# Reshaping a nanobody interface against RimO

A binder for this site has to cover greasy side chains that lie among charged ones. The target is the N-terminal MTTase domain of RimO, the ribosomal protein uS12 methylthiotransferase of Carboxydothermus hydrogenoformans. Its largely helical site mixes leucines and isoleucines, which favor burial, with glutamates, which are costly to take out of water.

Target sequence: MKYFILSLGCTKNQADSEVIMGILESKGYVRSLNPEESDLLIVNTCGFIAAAIEESIEEILNLVHLKKPGQKILVAGCLVQREGKELAKHLPEVDLFFTPREINNLDKLLADLGE

Starting nanobody: DVQLVESGGGLVQPGGSLRLSCAASGFVSSLRSMGWFRQAPGKEREFIGAISIRFDYLFYAVSEKGRFTISRDNSKNTLYLQMNSLRPEDTAVYYCAAASQDSFFEYLFKYWGQGTLVTVSS

The two are predicted to dock like this:
Amino acid sequence: MKYFILSLGCTKNQADSEVIMGILESKGYVRSLNPEESDLLIVNTCGFIAAAIEESIEEILNLVHLKKPGQKILVAGCLVQREGKELAKHLPEVDLFFTPREINNLDKLLADLGE
Amino acid sequence: DVQLVESGGGLVQPGGSLRLSCAASGFVSSLRSMGWFRQAPGKEREFIGAISIRFDYLFYAVSEKGRFTISRDNSKNTLYLQMNSLRPEDTAVYYCAAASQDSFFEYLFKYWGQGTLVTVSS
Repeated sequence: MKYFILSLGCTKNQADSEVIMGILESKGYVRSLNPEESDLLIVNTCGFIAAAIEESIEEILNLVHLKKPGQKILVAGCLVQREGKELAKHLPEVDLFFTPREINNLDKLLADLGE
Repeated sequence: DVQLVESGGGLVQPGGSLRLSCAASGFVSSLRSMGWFRQAPGKEREFIGAISIRFDYLFYAVSEKGRFTISRDNSKNTLYLQMNSLRPEDTAVYYCAAASQDSFFEYLFKYWGQGTLVTVSS
């Protein structure tokens, strides 16, 4: 019912995050600023420079560390576009990786997760 | 500054086992991850695995068959690579590496040891 979203990086990522939020809210999700009370935990990653990649990995691990049964972790953004296969290998607790091009299909991707 | 020193390399027969050690010294409190890479002659360096120090979380250990295990001794700032069921294709220089952020991408590891040679040969 609730979602938490962390948007990393630049103004472009913020625009993508607003599209993600709009889709989730059209499905009845309500934004929460508290990841512990949220059903969906979302990181919109940045992969443009090394420092952004490092920040993206660290924030994903923060969510993995606090993940409880019933929570779903979603990882989006250009780091997924660049390195999605390697991310999935090393981060099995993430339930869905999707690229910027896949944002408009998020409804179907969430249905496949049983959301 | 951080120094990494590998040890435990050598000659081993196929099917044998070997345990590599990597001692970290200097400004080790800045480290967030430590890992192992290897480079066989004429090949690109490849990632074996790494551990997040803060989360005690293992990023992908390389062995497809569970032959390699990474562990860490926090009290000694030492990273280990246990290698079992060794094959001639495991012959390589093995490198310890470390980063000030959690990482599994080679280009994010900034500190590197000199390497230790492992030769698997009958």

Numbering runs sequentially along each chain, without an antibody scheme. All structures and binding effects here are computed predictions, not experimental measurements. Each round makes replacements in the parent, meaning the best design so far.

## Round 1: Q101H

Gln101, in the binder's CDR3 loop, rests against target Glu54. Q101H is expected to improve binding. His101 keeps the contact and adds a hydrogen bond to Glu54, which probably explains the gain. This variant becomes the parent.

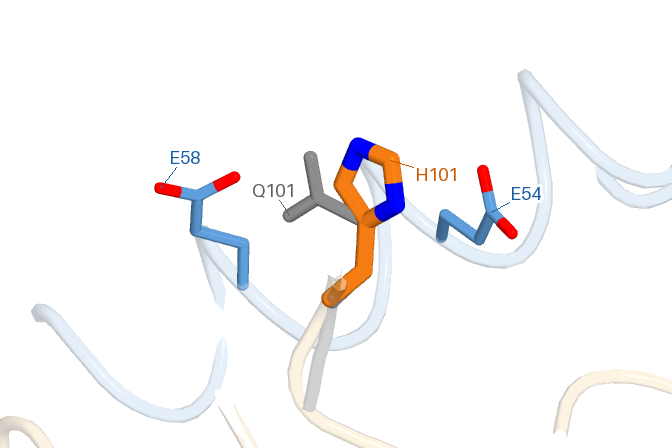
Q101H near target Glu54 and Glu58, with the old side chain gray, the new one orange and target residues blue. The close-ups each come from a single predicted structure, whose polar contacts are dashed; the text counts only contacts that most of the models share.

## Round 2: Y57E and L108V

In CDR2, Tyr57 touches target Leu61, Val64 and Glu93, hydrogen bonding to the last. In CDR3, Leu108 meets target Ala50 and Glu54.

Against the target, Y57E with L108V makes for a far worse predicted binder. No reliable pose emerges. A carboxylate facing target Glu93 may be repelled, and valine may fall short of leucine's reach.

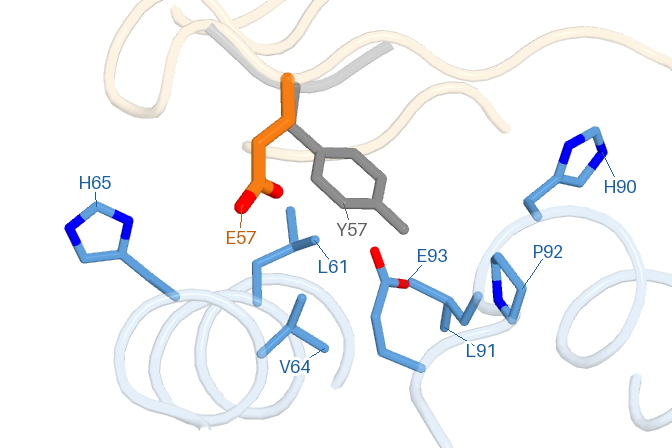
Y57E overlaid on the parent's pose, near target Leu61, Val64 and Glu93.

## Round 3: R54L, F55W and D102I

In CDR2, Arg54 forms a salt bridge with target Glu58, while Phe55 lies against target Leu61, Asn62 and His65. CDR3's Asp102 also touches that leucine.

With R54L, F55W and D102I, the complex is predicted to form much less readily. The binder cannot be placed with confidence. Leucine cannot make the salt bridge and tryptophan may crowd its neighbors, but the three effects are inseparable.

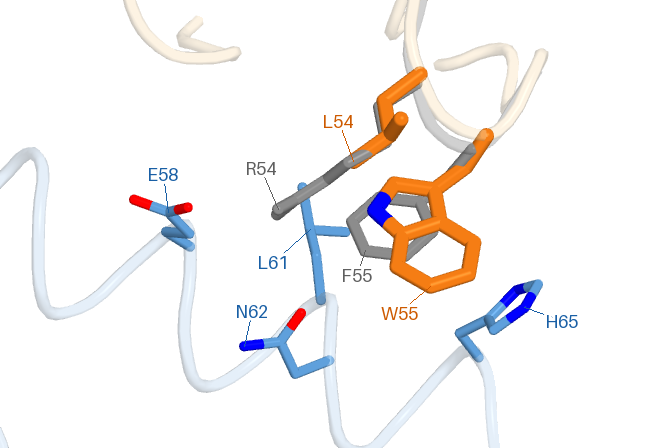
F55W and R54L on the parent's pose, beside target Glu58, Leu61, Asn62 and His65.

## Round 4: F55V and F104T

Binder Phe55 covers target Leu61, Asn62 and His65, and Phe104 in CDR3 covers target Leu87, His90 and Leu91.

The F55V, F104T variant is modelled as binding far less tightly than the parent. Its pose is uncertain. Trading two rings for short, branched side chains plausibly buries too little nonpolar surface.

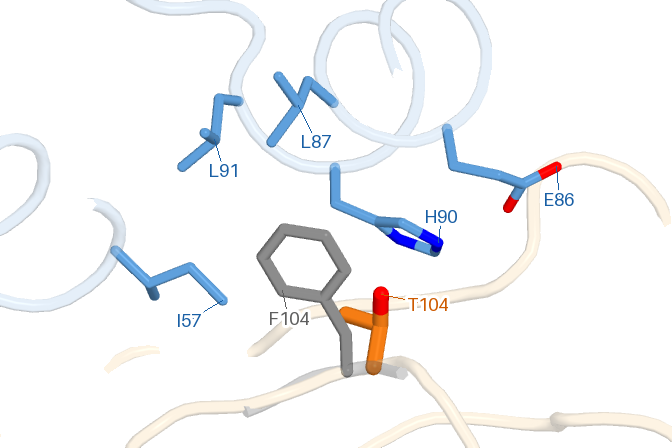
F104T on the parent's pose, near target Leu87, His90 and Leu91.

## Round 5: F55D and F105Y

Phe55, the binder's ring beside target Leu61, now changes along with CDR3's Phe105, which nestles among target Ile53, Ile57, Glu83, Glu86 and Leu87.

F55D with F105Y is expected to weaken binding greatly. No dependable contacts can be read. Aspartate would bring charge next to a leucine, and tyrosine's hydroxyl may lack room, so either could be responsible.

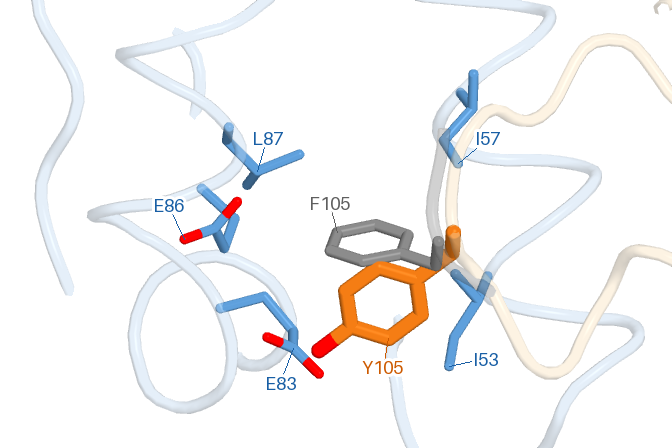
F105Y on the parent's pose, among target Ile53, Ile57, Glu83, Glu86 and Leu87.

## Round 6: Y57M

Binder Tyr57, which touches target Leu61 and Val64 and hydrogen bonds to Glu93, is replaced alone.

Y57M makes for an essentially unchanged binder in the prediction, so the parent stays. Met57 retains only the Val64 contact, and binder Phe105 loses touch with target Ile53. Apparently neither the ring nor its hydrogen bond is indispensable at this position.

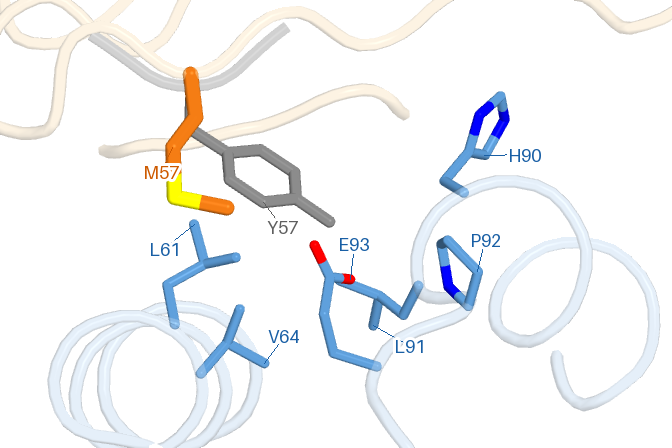
Y57M beside target Leu61, Val64 and Glu93.

## Round 7: F59N, D102I and F105D

Phe59 in CDR2 leans on target Leu61 and His90. Binder Asp102 also meets Leu61, while binder Phe105 occupies the patch around target Ile53, Ile57 and Leu87.

If the binder takes all three replacements, its complex is expected to form far less readily. No convincing pose is found. The likeliest cost is exchanging two aromatic rings for small polar groups on partly hydrophobic surfaces.

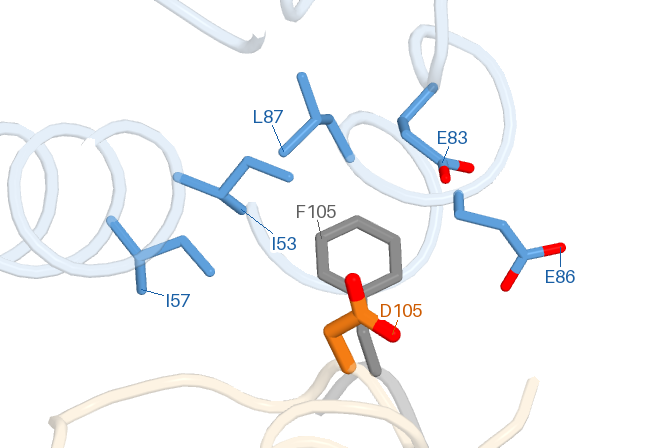
F105D on the parent's pose, facing target Ile53, Ile57, Glu83, Glu86 and Leu87.

## Round 8: Y57N and F105R

Binder Tyr57 spans target Leu61, Val64 and Glu93. Binder Phe105 touches both aliphatic residues and the target's acidic Glu83 and Glu86.

The Y57N, F105R variant is computed to bind much less tightly than the parent. Its placement is unresolved. Arginine could in principle pair with the glutamates, but may be a poor cover for the hydrocarbon beside them. The shorter Asn57 may also cost the binder contact.

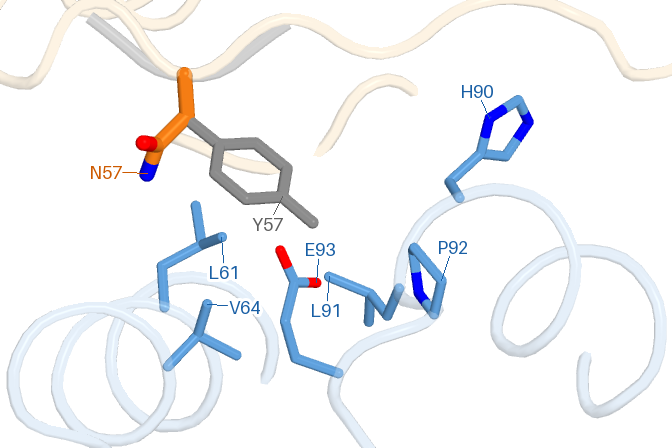
Y57N on the parent's pose, near target Leu61, Val64 and Glu93.

## Round 9: R54K, H101G and F104I

Binder Arg54 pairs with target Glu58, binder His101 hydrogen bonds to target Glu54, and binder Phe104 contacts target Leu87, His90 and Leu91.

Together, R54K, H101G and F104I are expected to improve binding, and all three pass into the parent. Lys54 preserves the salt bridge, Gly101 only grazes Glu54, and Ile104 sits against target Glu86 and His90. Binder Phe55 gains contact with Glu58. Keeping the positive charge and a nonpolar side chain may make these changes tolerable, but the contacts do not clearly explain the gain.

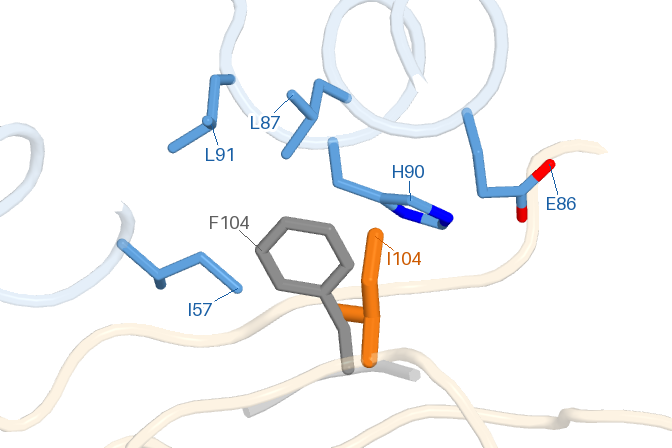
F104I among target Glu86, Leu87, His90 and Leu91.

## Round 10: Y57H, Y107E and L108W

In this parent, Tyr57 hydrogen bonds to target Glu93 and the His90 backbone. CDR3's Tyr107 touches target Ile53 and hydrogen bonds to Glu83, and neighboring Leu108 covers target Ala50, Ile53 and Glu54.

These replacements make for a far worse predicted binder. The new contacts are uncertain. Binder Glu107 may repel target Glu83, and tryptophan may be too bulky for leucine's place.

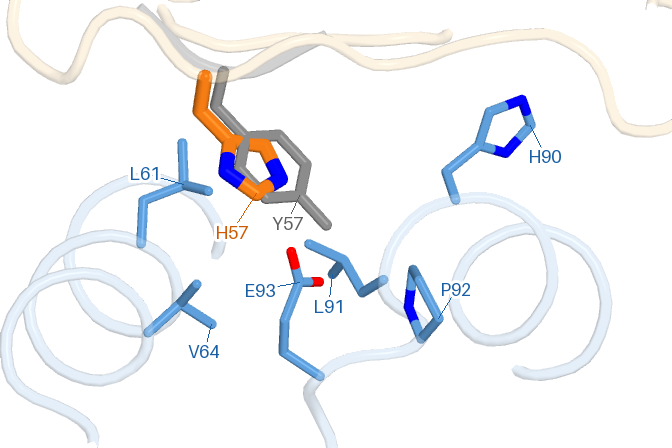
Y57H near target Leu61, His90 and Glu93.

## Round 11: F55N and L108D

Binder Phe55 lies along target Glu58, Leu61, Asn62 and His65, and binder Leu108 along target Ala50, Ile53 and Glu54.

With F55N and L108D, the complex is predicted to form much less readily. No trustworthy pose results. Both replacements probably give up hydrophobic contact, and the aspartate would add a like charge near Glu54.

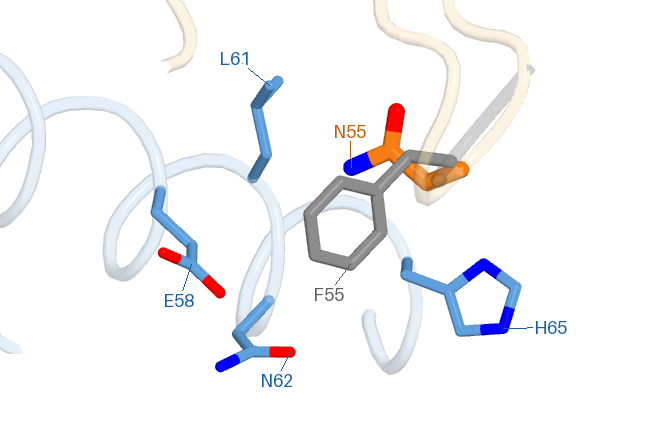
F55N on the parent's pose, beside target Glu58, Leu61, Asn62 and His65.

## Round 12: G101Y and L108A

Binder Gly101 scarcely reaches target Glu54, whereas binder Leu108 touches it along with Ala50 and Ile53.

The G101Y, L108A variant is modelled as binding far less tightly than the parent. Tyr101 rests on Glu54 and binder Ile104 gains target Leu87, but Ala108 makes no lasting contact. Binder Tyr107 also loses target Ile53 and its hydrogen bond to Glu83. Leucine may help seat this stretch of CDR3, although the added tyrosine could also disturb it.

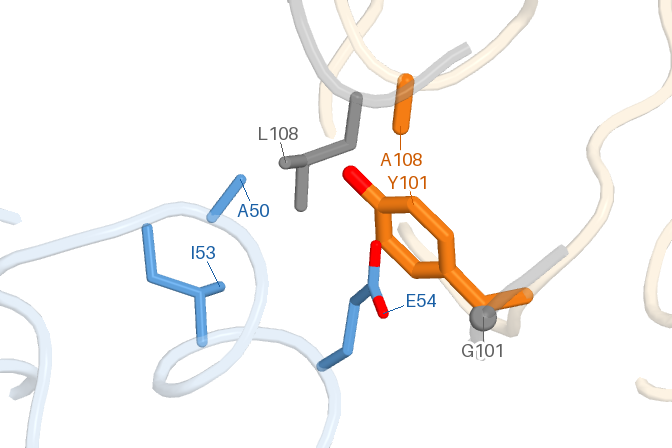
L108A and G101Y near target Ala50, Ile53 and Glu54.

## Round 13: K54N, F59S and I104R

Binder Lys54 pairs with target Glu58. The binder's Phe59 meets target Leu61, His90 and Leu91, and its Ile104 meets target Glu86 and His90.

K54N, F59S and I104R are expected to weaken binding severely. The pose is left in doubt. Losing a salt bridge while altering two nonpolar contacts with His90 may remove too much support at once.

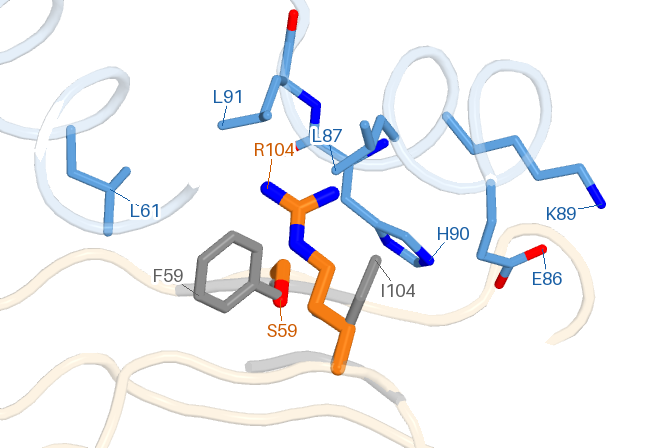
I104R and F59S on the parent's pose, around target Leu61, Glu86, His90 and Leu91.

## Round 14: K54H, F55H and S103W

Binder Lys54 and Phe55 both engage target Glu58, with the ring extending to Leu61, Asn62 and His65. Ser103 in CDR3 just brushes target Ile57.

The three replacements make for a much poorer binder in the prediction, with no reliable geometry. Histidine, mostly uncharged at neutral pH, probably matches neither lysine's charge nor phenylalanine's hydrophobicity, and tryptophan may not fit.

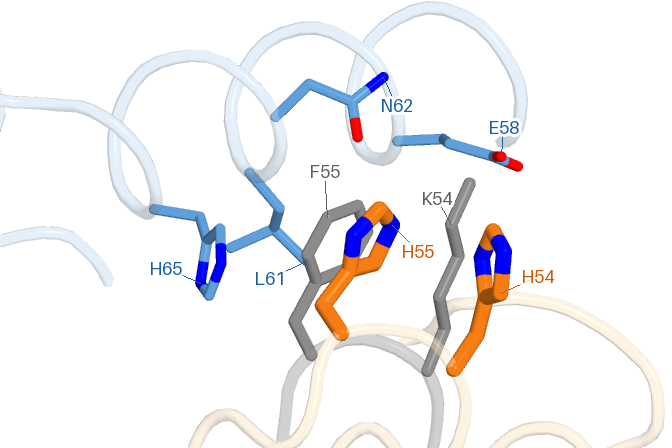
F55H and K54H beside target Glu58, Leu61, Asn62 and His65.

## Round 15: S52I and Y57R

Ser52 in CDR2 hardly reaches target Leu61. Binder Tyr57 touches target Leu61, Val64 and Leu91, and hydrogen bonds to Glu93 and the His90 backbone.

With S52I and Y57R, the complex is predicted to form more readily, and this variant becomes the parent. Ile52 presses against Leu61. Arg57 keeps the Leu61 contact and the backbone hydrogen bond, and forms a salt bridge with Glu93. Added burial and charge pairing may both help, though neither is tested alone.

Elsewhere, binder Tyr107 gains target Arg82, framework Phe47 and Tyr60 release target His90, and binder Asp102 moves from target Leu61 to the like-charged Glu58.

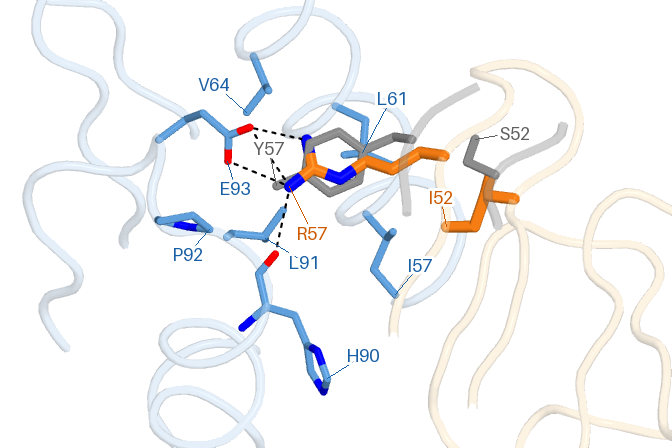
Y57R and S52I near target Leu61, His90 and Glu93.

## Round 16: G101R and Y107M

Binder Gly101 only skims target Glu54. Binder Tyr107 lies against target Ile53, Arg82 and Glu83, hydrogen bonding to the last.

The G101R, Y107M variant is computed to bind far less tightly than the parent. Arg101 forms salt bridges with target Glu54 and Glu58, but Met107 scarcely meets Ile53 and the pose shifts. Binder Lys54 loses its salt bridge and binder Phe55 leaves target Glu58 and Leu61, while binder Phe47 and Arg57 gain target His90 and Val64, respectively. The new interactions seemingly cannot repay those lost.

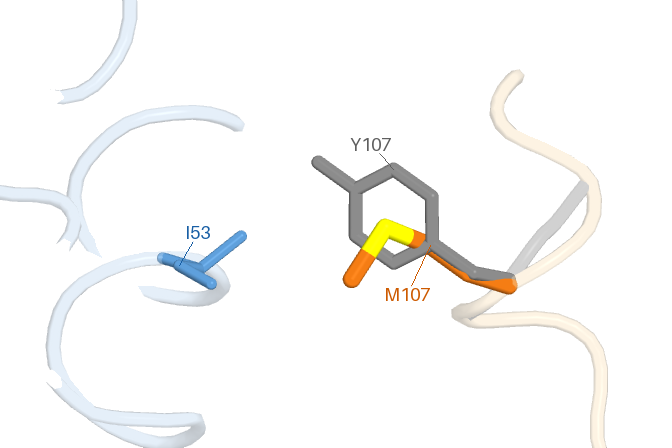
Y107M beside target Ile53, with the parent laid onto the variant's pose.

## Round 17: D56S, R57Y and D102S

Asp56 in CDR2 has no consistent target contact. Binder Arg57 pairs with target Glu93, and binder Asp102 sits close to target Glu58.

D56S, R57Y and D102S are expected to weaken binding, so the parent stays. Ser56 still has no steady partner, Ser102 touches target Ile57 and hydrogen bonds to Glu58, and Tyr57 hydrogen bonds to Glu93 and the target's His90 backbone. Binder Tyr107 loses target Arg82. Giving up the salt bridge may outweigh relief of the like-charge contact, though no single replacement is isolated.

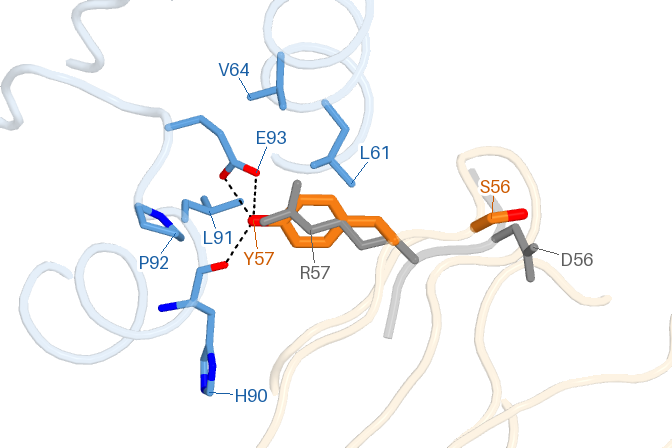
R57Y and D56S with target Leu61, His90, Leu91 and Glu93.

## The resulting design

The best design comes from round 15 and is predicted to bind far better than the start, with a confidently modelled interface. It carries S52I, R54K, Y57R, Q101G (by way of histidine) and F104I.

Final sequence: DVQLVESGGGLVQPGGSLRLSCAASGFVSSLRSMGWFRQAPGKEREFIGAIIIKFDRLFYAVSEKGRFTISRDNSKNTLYLQMNSLRPEDTAVYYCAAASGDSIFEYLFKYWGQGTLVTVSS

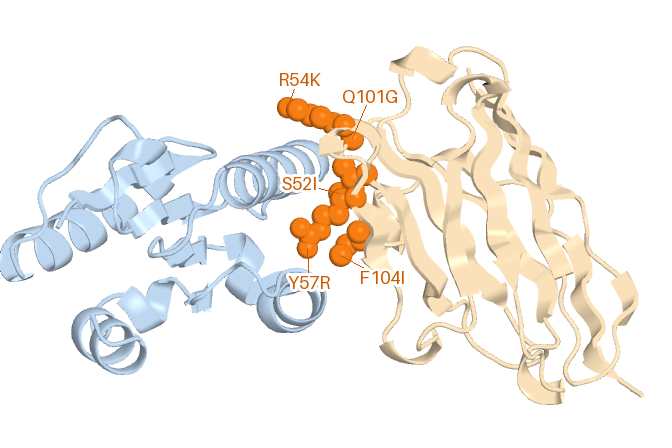
The whole final complex, with the target pale blue, the binder pale orange and side chains that differ from the start as orange spheres.

## What this target wants from a binder

The predictions favor hydrophobic cover for two patches. Binder Ile52, Phe55 and Phe59 gather around target Leu61, with binder Phe59 and Ile104 meeting target His90. Binder Phe105, Tyr107 and Leu108 cover the surface around target Ile53.

Around these patches, the predictions favor partners for the glutamates: lysine or arginine at binder position 54 for target Glu58, arginine at 57 for target Glu93, and tyrosine at 107 for target Glu83. Binder position 57 also accommodates tyrosine or methionine, 104 accepts phenylalanine or isoleucine, and 101 can do without a side chain.

They argue against placing acids on the hydrophobic patches, removing the binder's positive charge at 54, or gaining salt bridges at the expense of the established pose. Every variant that replaces binder Phe55, Phe59, Phe105, Tyr107 or Leu108 is predicted to bind far worse. Each has several replacements, so individual blame is uncertain, but the predictions favor keeping those four rings and the leucine.